Designing a minibinder against a cytidylate kinase-like protein

An arginine holding two binder aspartates at once was the most distinctive residue of this site. It belonged to the target, a cytidylate kinase-like family protein from Eubacteriales, and the binder was an 81-residue helical miniprotein. All structures were computed, and every change in binding reflected a prediction of the interface rather than a measurement.

Target: MEKHKIITISRQYGSGGRIVGKLLAERLGIPFYDNELITLAAEKTGLSKECFINAEETSTSNLLLSLTTLTPSIDSYGLPLNEKIFLVQSQVIKEVAEKGSCVIVGRSADYVLSDMDNCINVYLQADLKDRVERAVNLYGLTDKNVEASVVKTDKRRASYYTYFTGLKWGKSENYDLILNTSRMELENIVDVIEKYVSLR

Starting binder: DKRVEEIIRILASFVKKIEEHPEIIPAQEDGDDGLLMLVDLIQGMSEDEQKAILDSQKYLANNKSEEEIMDVYRRVIEINQ

Predicted structure:
Amino acid sequence: MEKHKIITISRQYGSGGRIVGKLLAERLGIPFYDNELITLAAEKTGLSKECFINAEETSTSNLLLSLTTLTPSIDSYGLPLNEKIFLVQSQVIKEVAEKGSCVIVGRSADYVLSDMDNCINVYLQADLKDRVERAVNLYGLTDKNVEASVVKTDKRRASYYTYFTGLKWGKSENYDLILNTSRMELENIVDVIEKYVSLR
Amino acid sequence: DKRVEEIIRILASFVKKIEEHPEIIPAQEDGDDGLLMLVDLIQGMSEDEQKAILDSQKYLANNKSEEEIMDVYRRVIEINQ
């Protein structure tokens, strides 16, 4: 047992990082939070996970629901909208992390929780060709230039991270564990992380 | 009722703009970028449009149940199909 541990997962697009995070949470028997679920866990979270999980809605509906969930918590004047959203999401991340062990994917959670002693920060990467293949074959991307879309997504993630943290996304000093998912099955990547968690 | 119908019209217009940017709605698997790009889209709009969208979202959140909010979004999507 260990008790209260938070696993944060940052990842290149197409590395399978969300899949790894979901599998890890299932194996450990702890909650899983991605961007949508962090949004739903906001203080006006009277909107239930069941509403979001049980709704087989379009991606547009899920985006609109995410914005609706966050809007009541936006009460600061004068900040750009992106900074207001970051503050709301950061507070939710801290609240769910304080409640108990969980896996959190994205949203700079490694930085948001940097004052906590019990975080295990993971960064998942993969070879570009494998990330493109996953984006096309598993994620269903139909863009004219999928490789450019994958690279652009990673640039956006890096820019987001640097804007809010001042740190370089993917730099080894930021993380406890960096794994390349091209080298083994995702289930085995989860095995490695799980073992690290058990020893930490 | 009247406020909800106005909100549906505002959000339907917004969804049409979202559809002009299909990169915002890629497959959501392993994606945390849609909300960020949606926020960027809103920030590029006029102040009146931003206010209309955000006030509509705030009204729904503060005054409607989960079921009612999902019904509004279903109707918004249906208008644009």
């Amino acid at each position: 047992m260990e008790k209260h541990k938070i696993i944060t997962i940052s990842r290149q697009y197409g590395s399978g990082g969300r899949i790894v995070g979901k599998l890890l949470a299932e194996r450990l028997g702890i909650p899983f939070y991605d961007n949508e679920l962090i949004t739903l866990a906001a203080e006006k979270t009277g909107l239930s996970k069941e509403c979001f999980i049980n709704a087989e809605e379009t991606s547009t509906s899920n985006l609109l629901l995410s914005l609706t969930t966050l809007t009541p918590s936006i009460d600061s004047y004068g900040l750009p909208l992106n900074e207001k959203i970051f503050l709301v999401q950061s507070q939710v991340i801290k609240e769910v992390a304080e409640k108990g062990s969980c896996v959190i994917v994205g949203r700079s959670a490694d930085y948001v929780l940097s004052d906590m002693d019990n975080c295990i920060n993971v960064y998942l990467q993969a070879d570009l060709k494998d990330r493109v293949e996953r984006a096309v074959n598993l994620y269903g991307l139909t863009d004219k230039n999928v490789e450019a879309s994958v690279v652009k997504t990673d640039k956006r993630r890096a820019s987001y991270y640097t804007y809010f943290t001042g740190l370089k996304w993917g730099k080894s000093e930021n993380y406890d564990l960096i794994l390349n998912t091209s080298r083994m099955e995702l289930e085995n990547i989860v095995d490695v992380i799980e073992k690290y968690v058990s020893l930490r | 009722d009247k406020r909800v119908e106005e909100i549906i019209r505002i959000l339907a217009s917004f969804v049409k703009k979202i559809e002009e940017h299909p990169e915002i709605i890629p497959a959501q698997e392993d994606g945390d970028d849609g909300l960020l790009m949606l926020v960027d889209l809103i920030q590029g709009m006029s102040e009146d449009e931003q206010k209309a969208i955000l006030d509509s979202q705030k009204y729904l959140a503060n005054n409607k149940s989960e079921e009612e909010i999902m019904d509004v979004y279903r109707r918004v999507i249906e208008i644009n199909q």

That arginine, the target's Arg11, paired with binder Asp30 and Asp32. Each variant was compared with the parent, the best design so far. Below, mutated residues are always the binder's, and the residues they touch are the target's.

1. Leu36→Asp replaced a helix 3 leucine that lay against the target's Tyr160. Predicted affinity rose, and this variant became the parent. The aspartate kept that contact and added a salt bridge to Arg107, which probably outweighed a hydrogen bond lost between binder Asp30 and the target's Gly14.

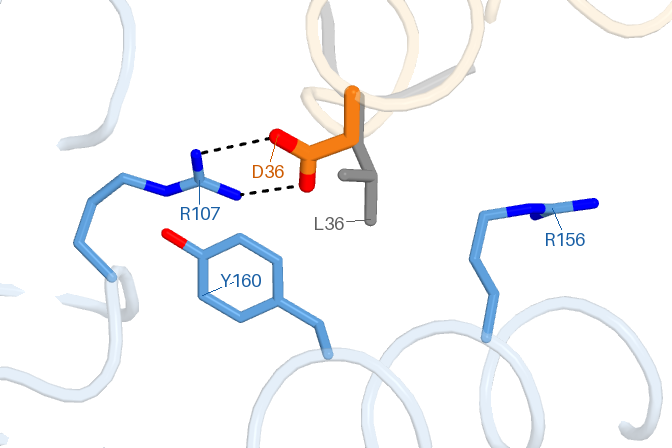
Leu36→Asp beside Arg107, Arg156 and Tyr160, with the old side chain gray, the new one orange and target residues blue. These views use one predicted model apiece and draw its polar contacts as dashes; the text follows the consensus of the predictions, so the two can differ.

2. Ala27→Ser changed a loop residue that only grazed the target's Tyr13 and Leu141. The prediction hardly moved, so the parent stayed. Serine merely brushed Tyr139, suggesting a peripheral position.

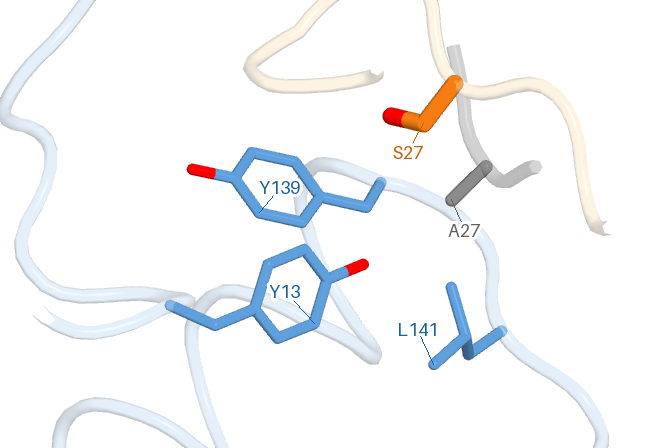
Ala27→Ser with the target's Tyr13, Tyr139 and Leu141.

3. Gly31→Pro, Leu54→Phe and Arg74→Gln came together. The glycine had skimmed the target's Tyr13, the leucine had rested on Leu81, and the arginine had paired with Glu57. The variant came out behind in the prediction. Phe54 still met Leu81, but Gln74 found no steady partner, and binder Asp30 lost its backbone hydrogen bond to Arg157. Proline may have distorted the loop, though no mutation was isolated.

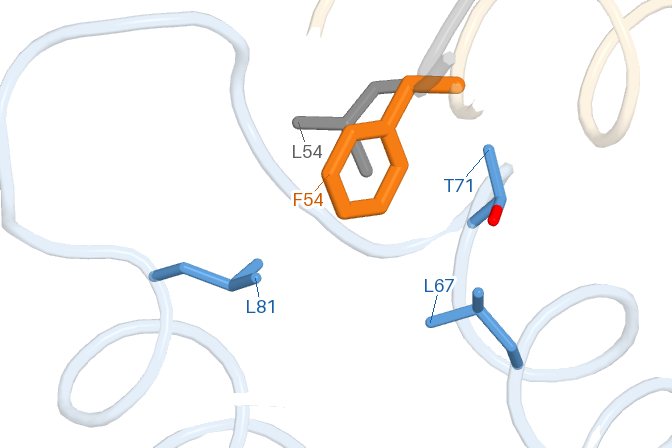
Leu54→Phe with the target's Leu67, Thr71 and Leu81.

4. Ile25→Gln, Leu35→Arg and Ile77→His altered two isoleucines touching the target's Thr60 and a leucine loosely facing Leu63, Leu67 and Leu70. By the model, this variant was far less likely to bind. It had no reliable placement, perhaps because polar groups had replaced hydrocarbon at all three positions.

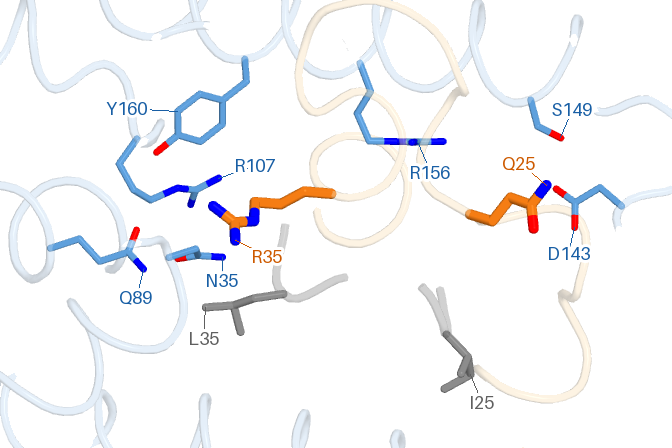
Leu35→Arg and Ile25→Gln with target residues including Asn35, Gln89 and Arg107.

5. Leu38→Phe changed a contact with the target's Leu63, and Tyr73→Leu replaced a ring that covered Leu64 and Leu65 and hydrogen-bonded to Thr68 and the Leu64 backbone. Predicted affinity fell sharply. No trustworthy complex emerged; crowding at 38 or lost ring packing at 73 could have been responsible.

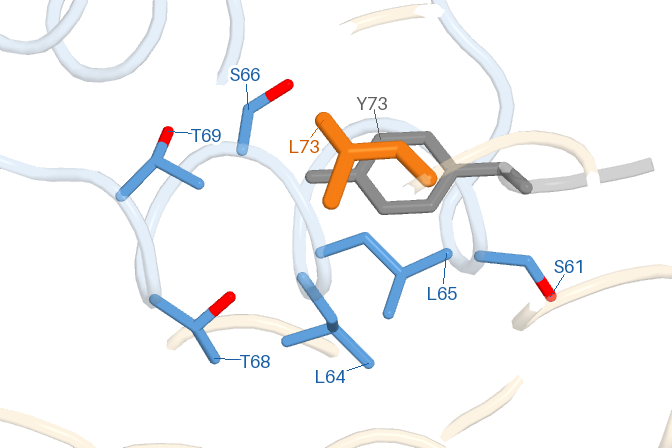
Tyr73→Leu with the target's Leu64, Leu65 and Thr68.

6. Leu35→His revisited the leucine near the target's Leu67, while Gln43→Phe replaced a glutamine hydrogen-bonded to the backbone of Leu81 and Asn82. The pair was expected to hurt badly. The binder's position became uncertain, possibly because phenylalanine could not supply those bonds or histidine suited the leucine-rich surroundings poorly.

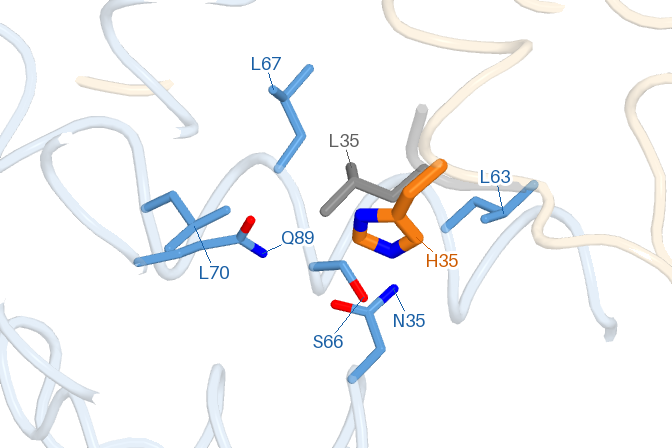
Leu35→His with the target's Leu63, Leu67 and Leu70.

7. Gly31→Ala and Leu38→Gln altered the glycine beside the target's Tyr13 and the leucine on Leu63. This variant was far inferior by the score. The model could not place it firmly. Burying an amide against leucine may have been costly, as may reducing the loop's flexibility.

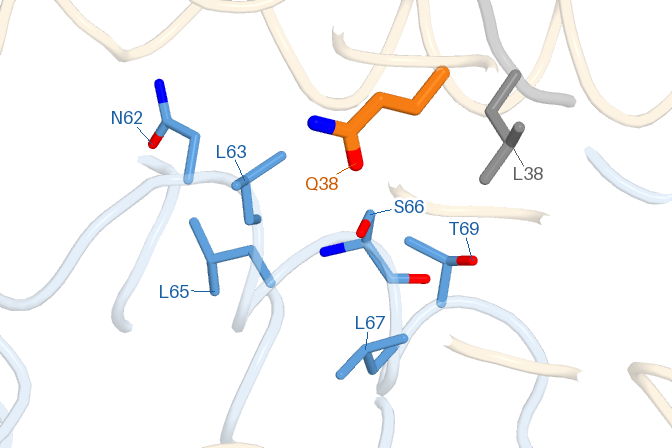
Leu38→Gln with the target's Leu63, Ser66 and Leu67.

8. Leu54→Gln changed a contact with the target's Leu81, and Tyr73→Pro removed the ring over Leu64 and Leu65. The variant came out far behind in the prediction, with no dependable binding mode. Proline lacks a backbone NH and plausibly disrupted helix 5, while glutamine made a nonpolar contact polar.

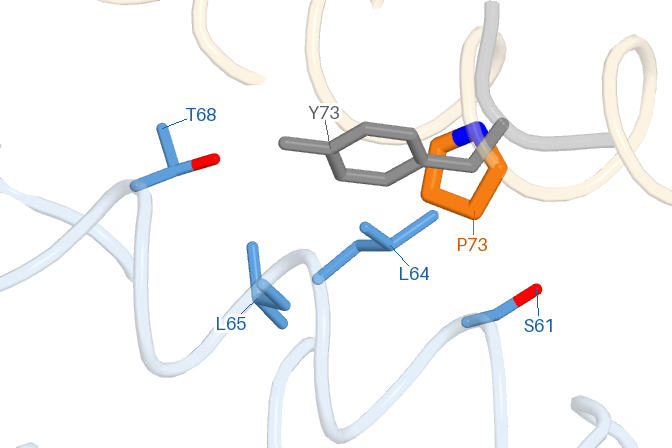
Tyr73→Pro with the target's Ser61, Leu64, Leu65 and Thr68.

9. Asp33→Ser and Arg74→Lys changed residues salt-bridged to the target's Arg157 and Glu57, respectively. Predicted affinity held about level, and the parent was retained. Both bridges vanished, and binder Asp32 switched from Arg11 to Arg156. Neither bridge seemed essential, perhaps because nearby charges could rearrange.

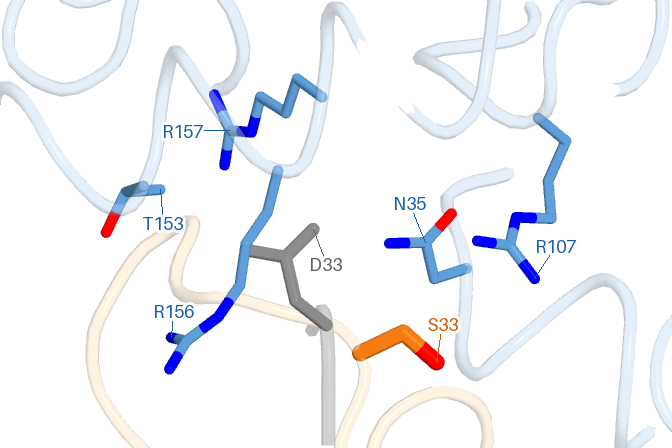
Asp33→Ser with the target's Asn35, Arg107 and Arg157.

10. Ile25→Val, Asp33→Gln and Gln43→Val altered contacts with the target's Ser59 and Thr60, with Arg157, and with the Leu81 and Asn82 backbone, respectively. Binding became much less likely, by the model, and no clear arrangement remained. Since variant 9 had tolerated losing Asp33's charge, the loss of Gln43's hydrogen bonds was one reasonable suspect.

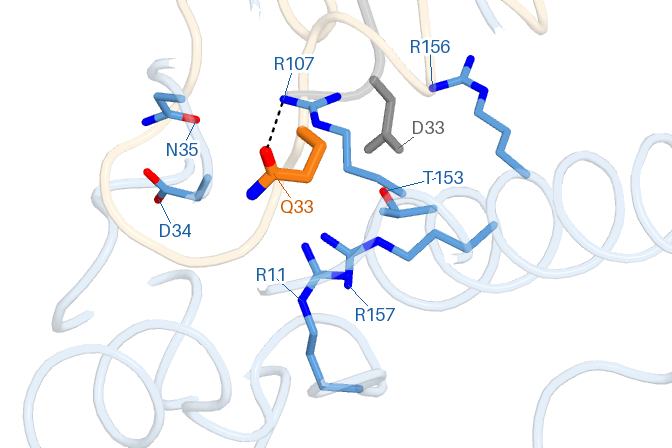
Asp33→Gln with the target's Arg11, Arg156 and Arg157.

11. Asp32→Leu removed a partner of the target's Arg11, while Ile42→Phe and Leu54→His changed two residues resting on Leu81. Predicted affinity dropped steeply. The complex was too uncertain to interpret, but leucine could not pair with arginine, and two new rings may have crowded Leu81.

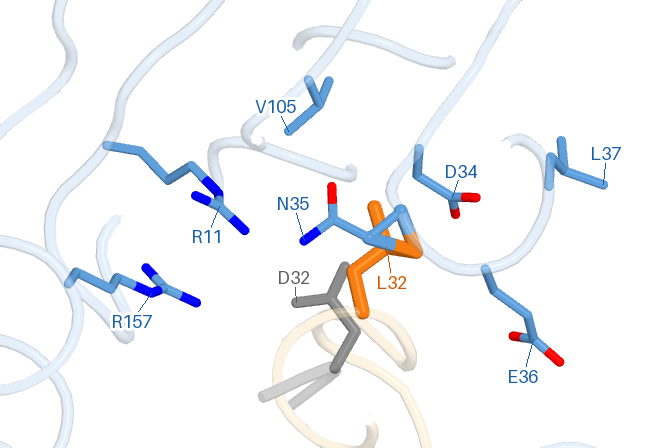
Asp32→Leu with the target's Arg11, Asn35 and Arg157.

12. Tyr73→Phe removed the hydroxyl from the ring bonded to the target's Thr68 and Leu64, and Ile77→Leu reshaped a contact with Thr60. The variant was superior by the score and became the parent. Both residues kept their packing, while binder Gln57 gained a hydrogen bond to the Leu64 backbone and binder Asp40 paired with Arg156. The ring apparently mattered more than its hydroxyl, although the two mutations were not separated.

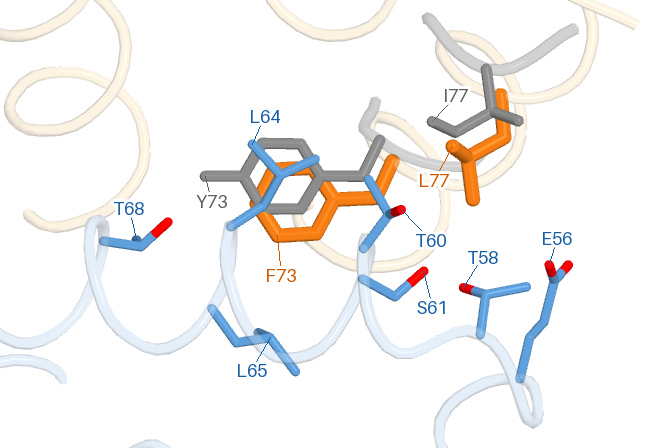
Tyr73→Phe and Ile77→Leu with the target's Thr60, Leu64, Leu65 and Thr68.

13. Gln57→Leu and Ala61→Ile both lay in helix 4. The glutamine had touched the target's Leu67, Thr68 and Thr71 and hydrogen-bonded to Thr68 and Leu64; the alanine had met Thr45, Thr68 and Pro72. The pair was expected to help and was carried forward. Leu57 kept the packing without the bonds, and Ile61 additionally reached Leu47. Fuller nonpolar coverage probably repaid the lost hydrogen bonds.

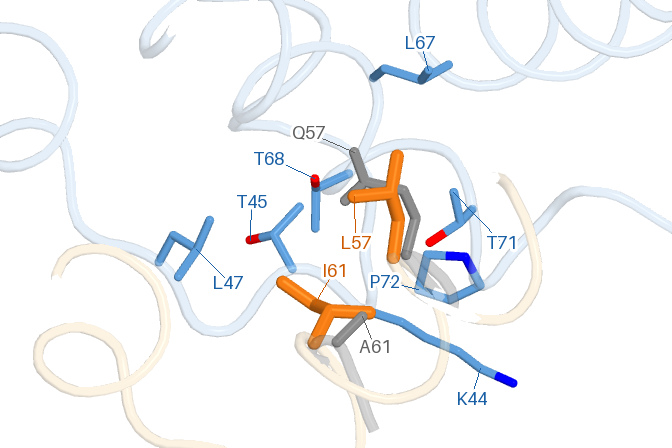
Ala61→Ile and Gln57→Leu with the target's Leu47, Leu67, Thr68 and Pro72.

14. Asp36→Ala removed the carboxylate paired with the target's Arg107, and Ile61→Phe enlarged the residue between Leu47 and Pro72. The variant was much inferior by the score. The binder shifted, Ala36 scarcely reached Arg107, and Phe61 added Thr69 while contacts with Leu67 loosened elsewhere. The missing salt bridge fitted the lesson of variant 1, though the ring may also have acted as a wedge.

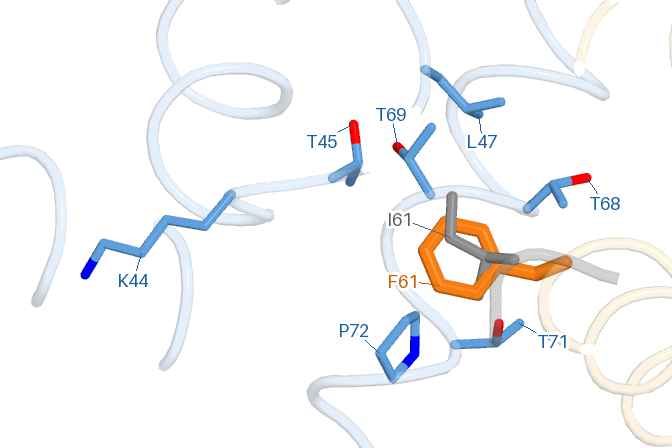
Ile61→Phe with the target's Leu47, Thr69 and Pro72.

15. Leu54→Val and Leu77→Val shortened residues touching the target's Leu67 and Leu81, and Thr58 and Thr60, respectively. The prediction was essentially a tie, leaving the parent in place. The valines kept only Leu81 and Thr60, but new helix 5 contacts with Glu57 and Ser61 may have compensated.

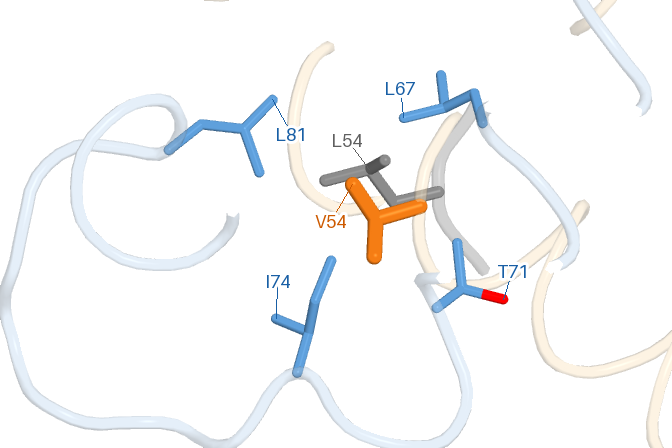
Leu54→Val with the target's Leu67, Thr71 and Leu81.

16. Ile25→Leu, Pro26→Gln and Glu66→Tyr came together. The isoleucine had by now only brushed the target's Ser59 and Thr60, the proline had lain on Leu63, and the glutamate had touched Leu47 and Cys51 and hydrogen-bonded to Ser48. This variant came out ahead in the prediction and became the parent. Leu25 settled on Ser59 and Thr60, Gln26 met Leu141, and Tyr66 covered Cys51 and Leu65. Closer packing was a plausible cause, with no single mutation credited.

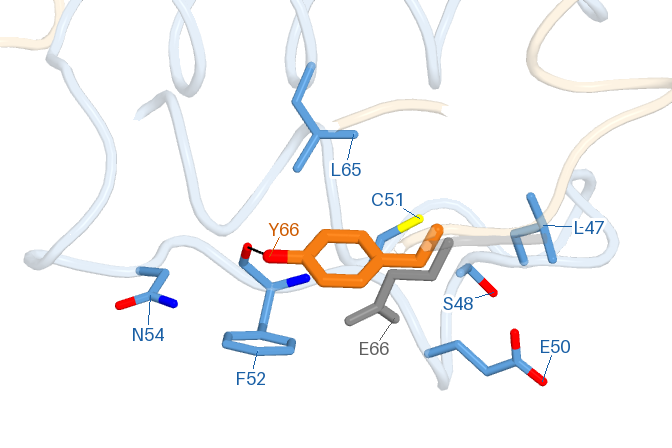
Glu66→Tyr with the target's Ser48, Cys51 and Leu65.

17. Val39→Glu changed a residue nestled against the target's Leu81, Asn82 and Ile85, and Leu54→Phe enlarged another on Leu81. Predicted affinity fell heavily, and no convincing complex formed. Phe54 had been compatible with a defined complex in variant 3, so burying a charge at 39 seemed the likelier culprit.

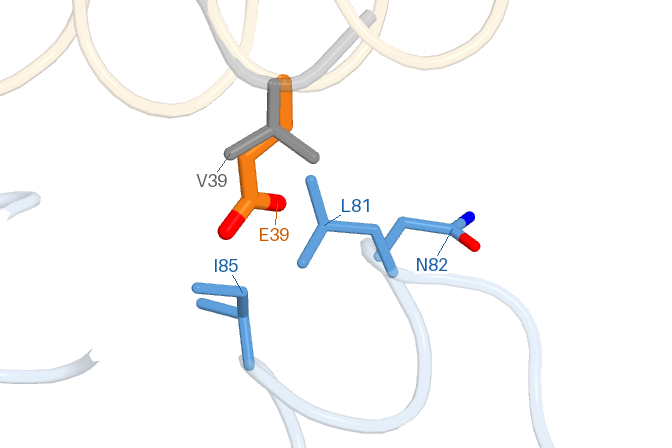
Val39→Glu with the target's Leu81, Asn82 and Ile85.

Variant 16 was the best overall, with a confidently modelled interface and a score far superior to the starting design's. It carried Ile25→Leu, Pro26→Gln, Leu36→Asp, Gln57→Leu, Ala61→Ile, Glu66→Tyr, Tyr73→Phe and Ile77→Leu.

Final binder: DKRVEEIIRILASFVKKIEEHPEILQAQEDGDDGLDMLVDLIQGMSEDEQKAILDSLKYLINNKSYEEIMDVFRRVLEINQ

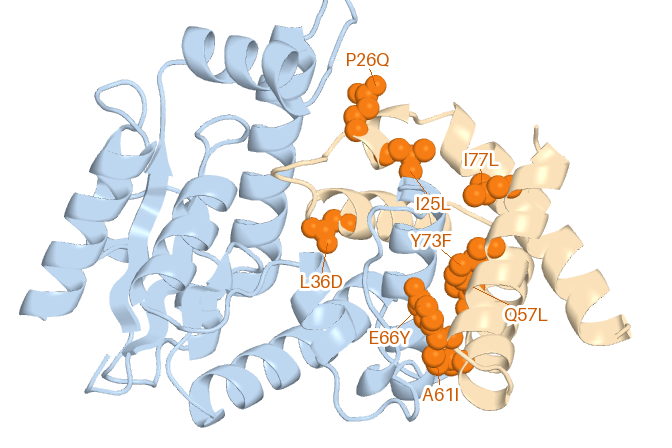
The final complex, with the target pale blue, the binder pale orange and side chains differing from the start as orange spheres.

The predictions favored acidic residues facing the target's arginines: binder Asp30 and Asp32 at Arg11, and especially Asp36 at Arg107, the only gain traced to one mutation. The salt bridges of binder Asp33 and Arg74 appeared dispensable.

Elsewhere they favored well-fitted nonpolar side chains. Binder Leu35, Leu38, Leu57, Ile61 and Phe73 covered the target's helical stretch from Leu63 to Pro72, flanked by Leu25 and Leu77 on Thr60 and Tyr66 on Cys51. Binder Val39, Ile42 and Leu54 surrounded the target's Leu81, with Gln43 bonding to the adjacent backbone.

Although these mutations were tested only in combination, the predictions argued against polar or charged residues at binder positions 35, 38, 39 and 54, aromatic rings at 38, 42, 54 and 61, replacing Gly31 or Gln43, and giving up the ring at 73.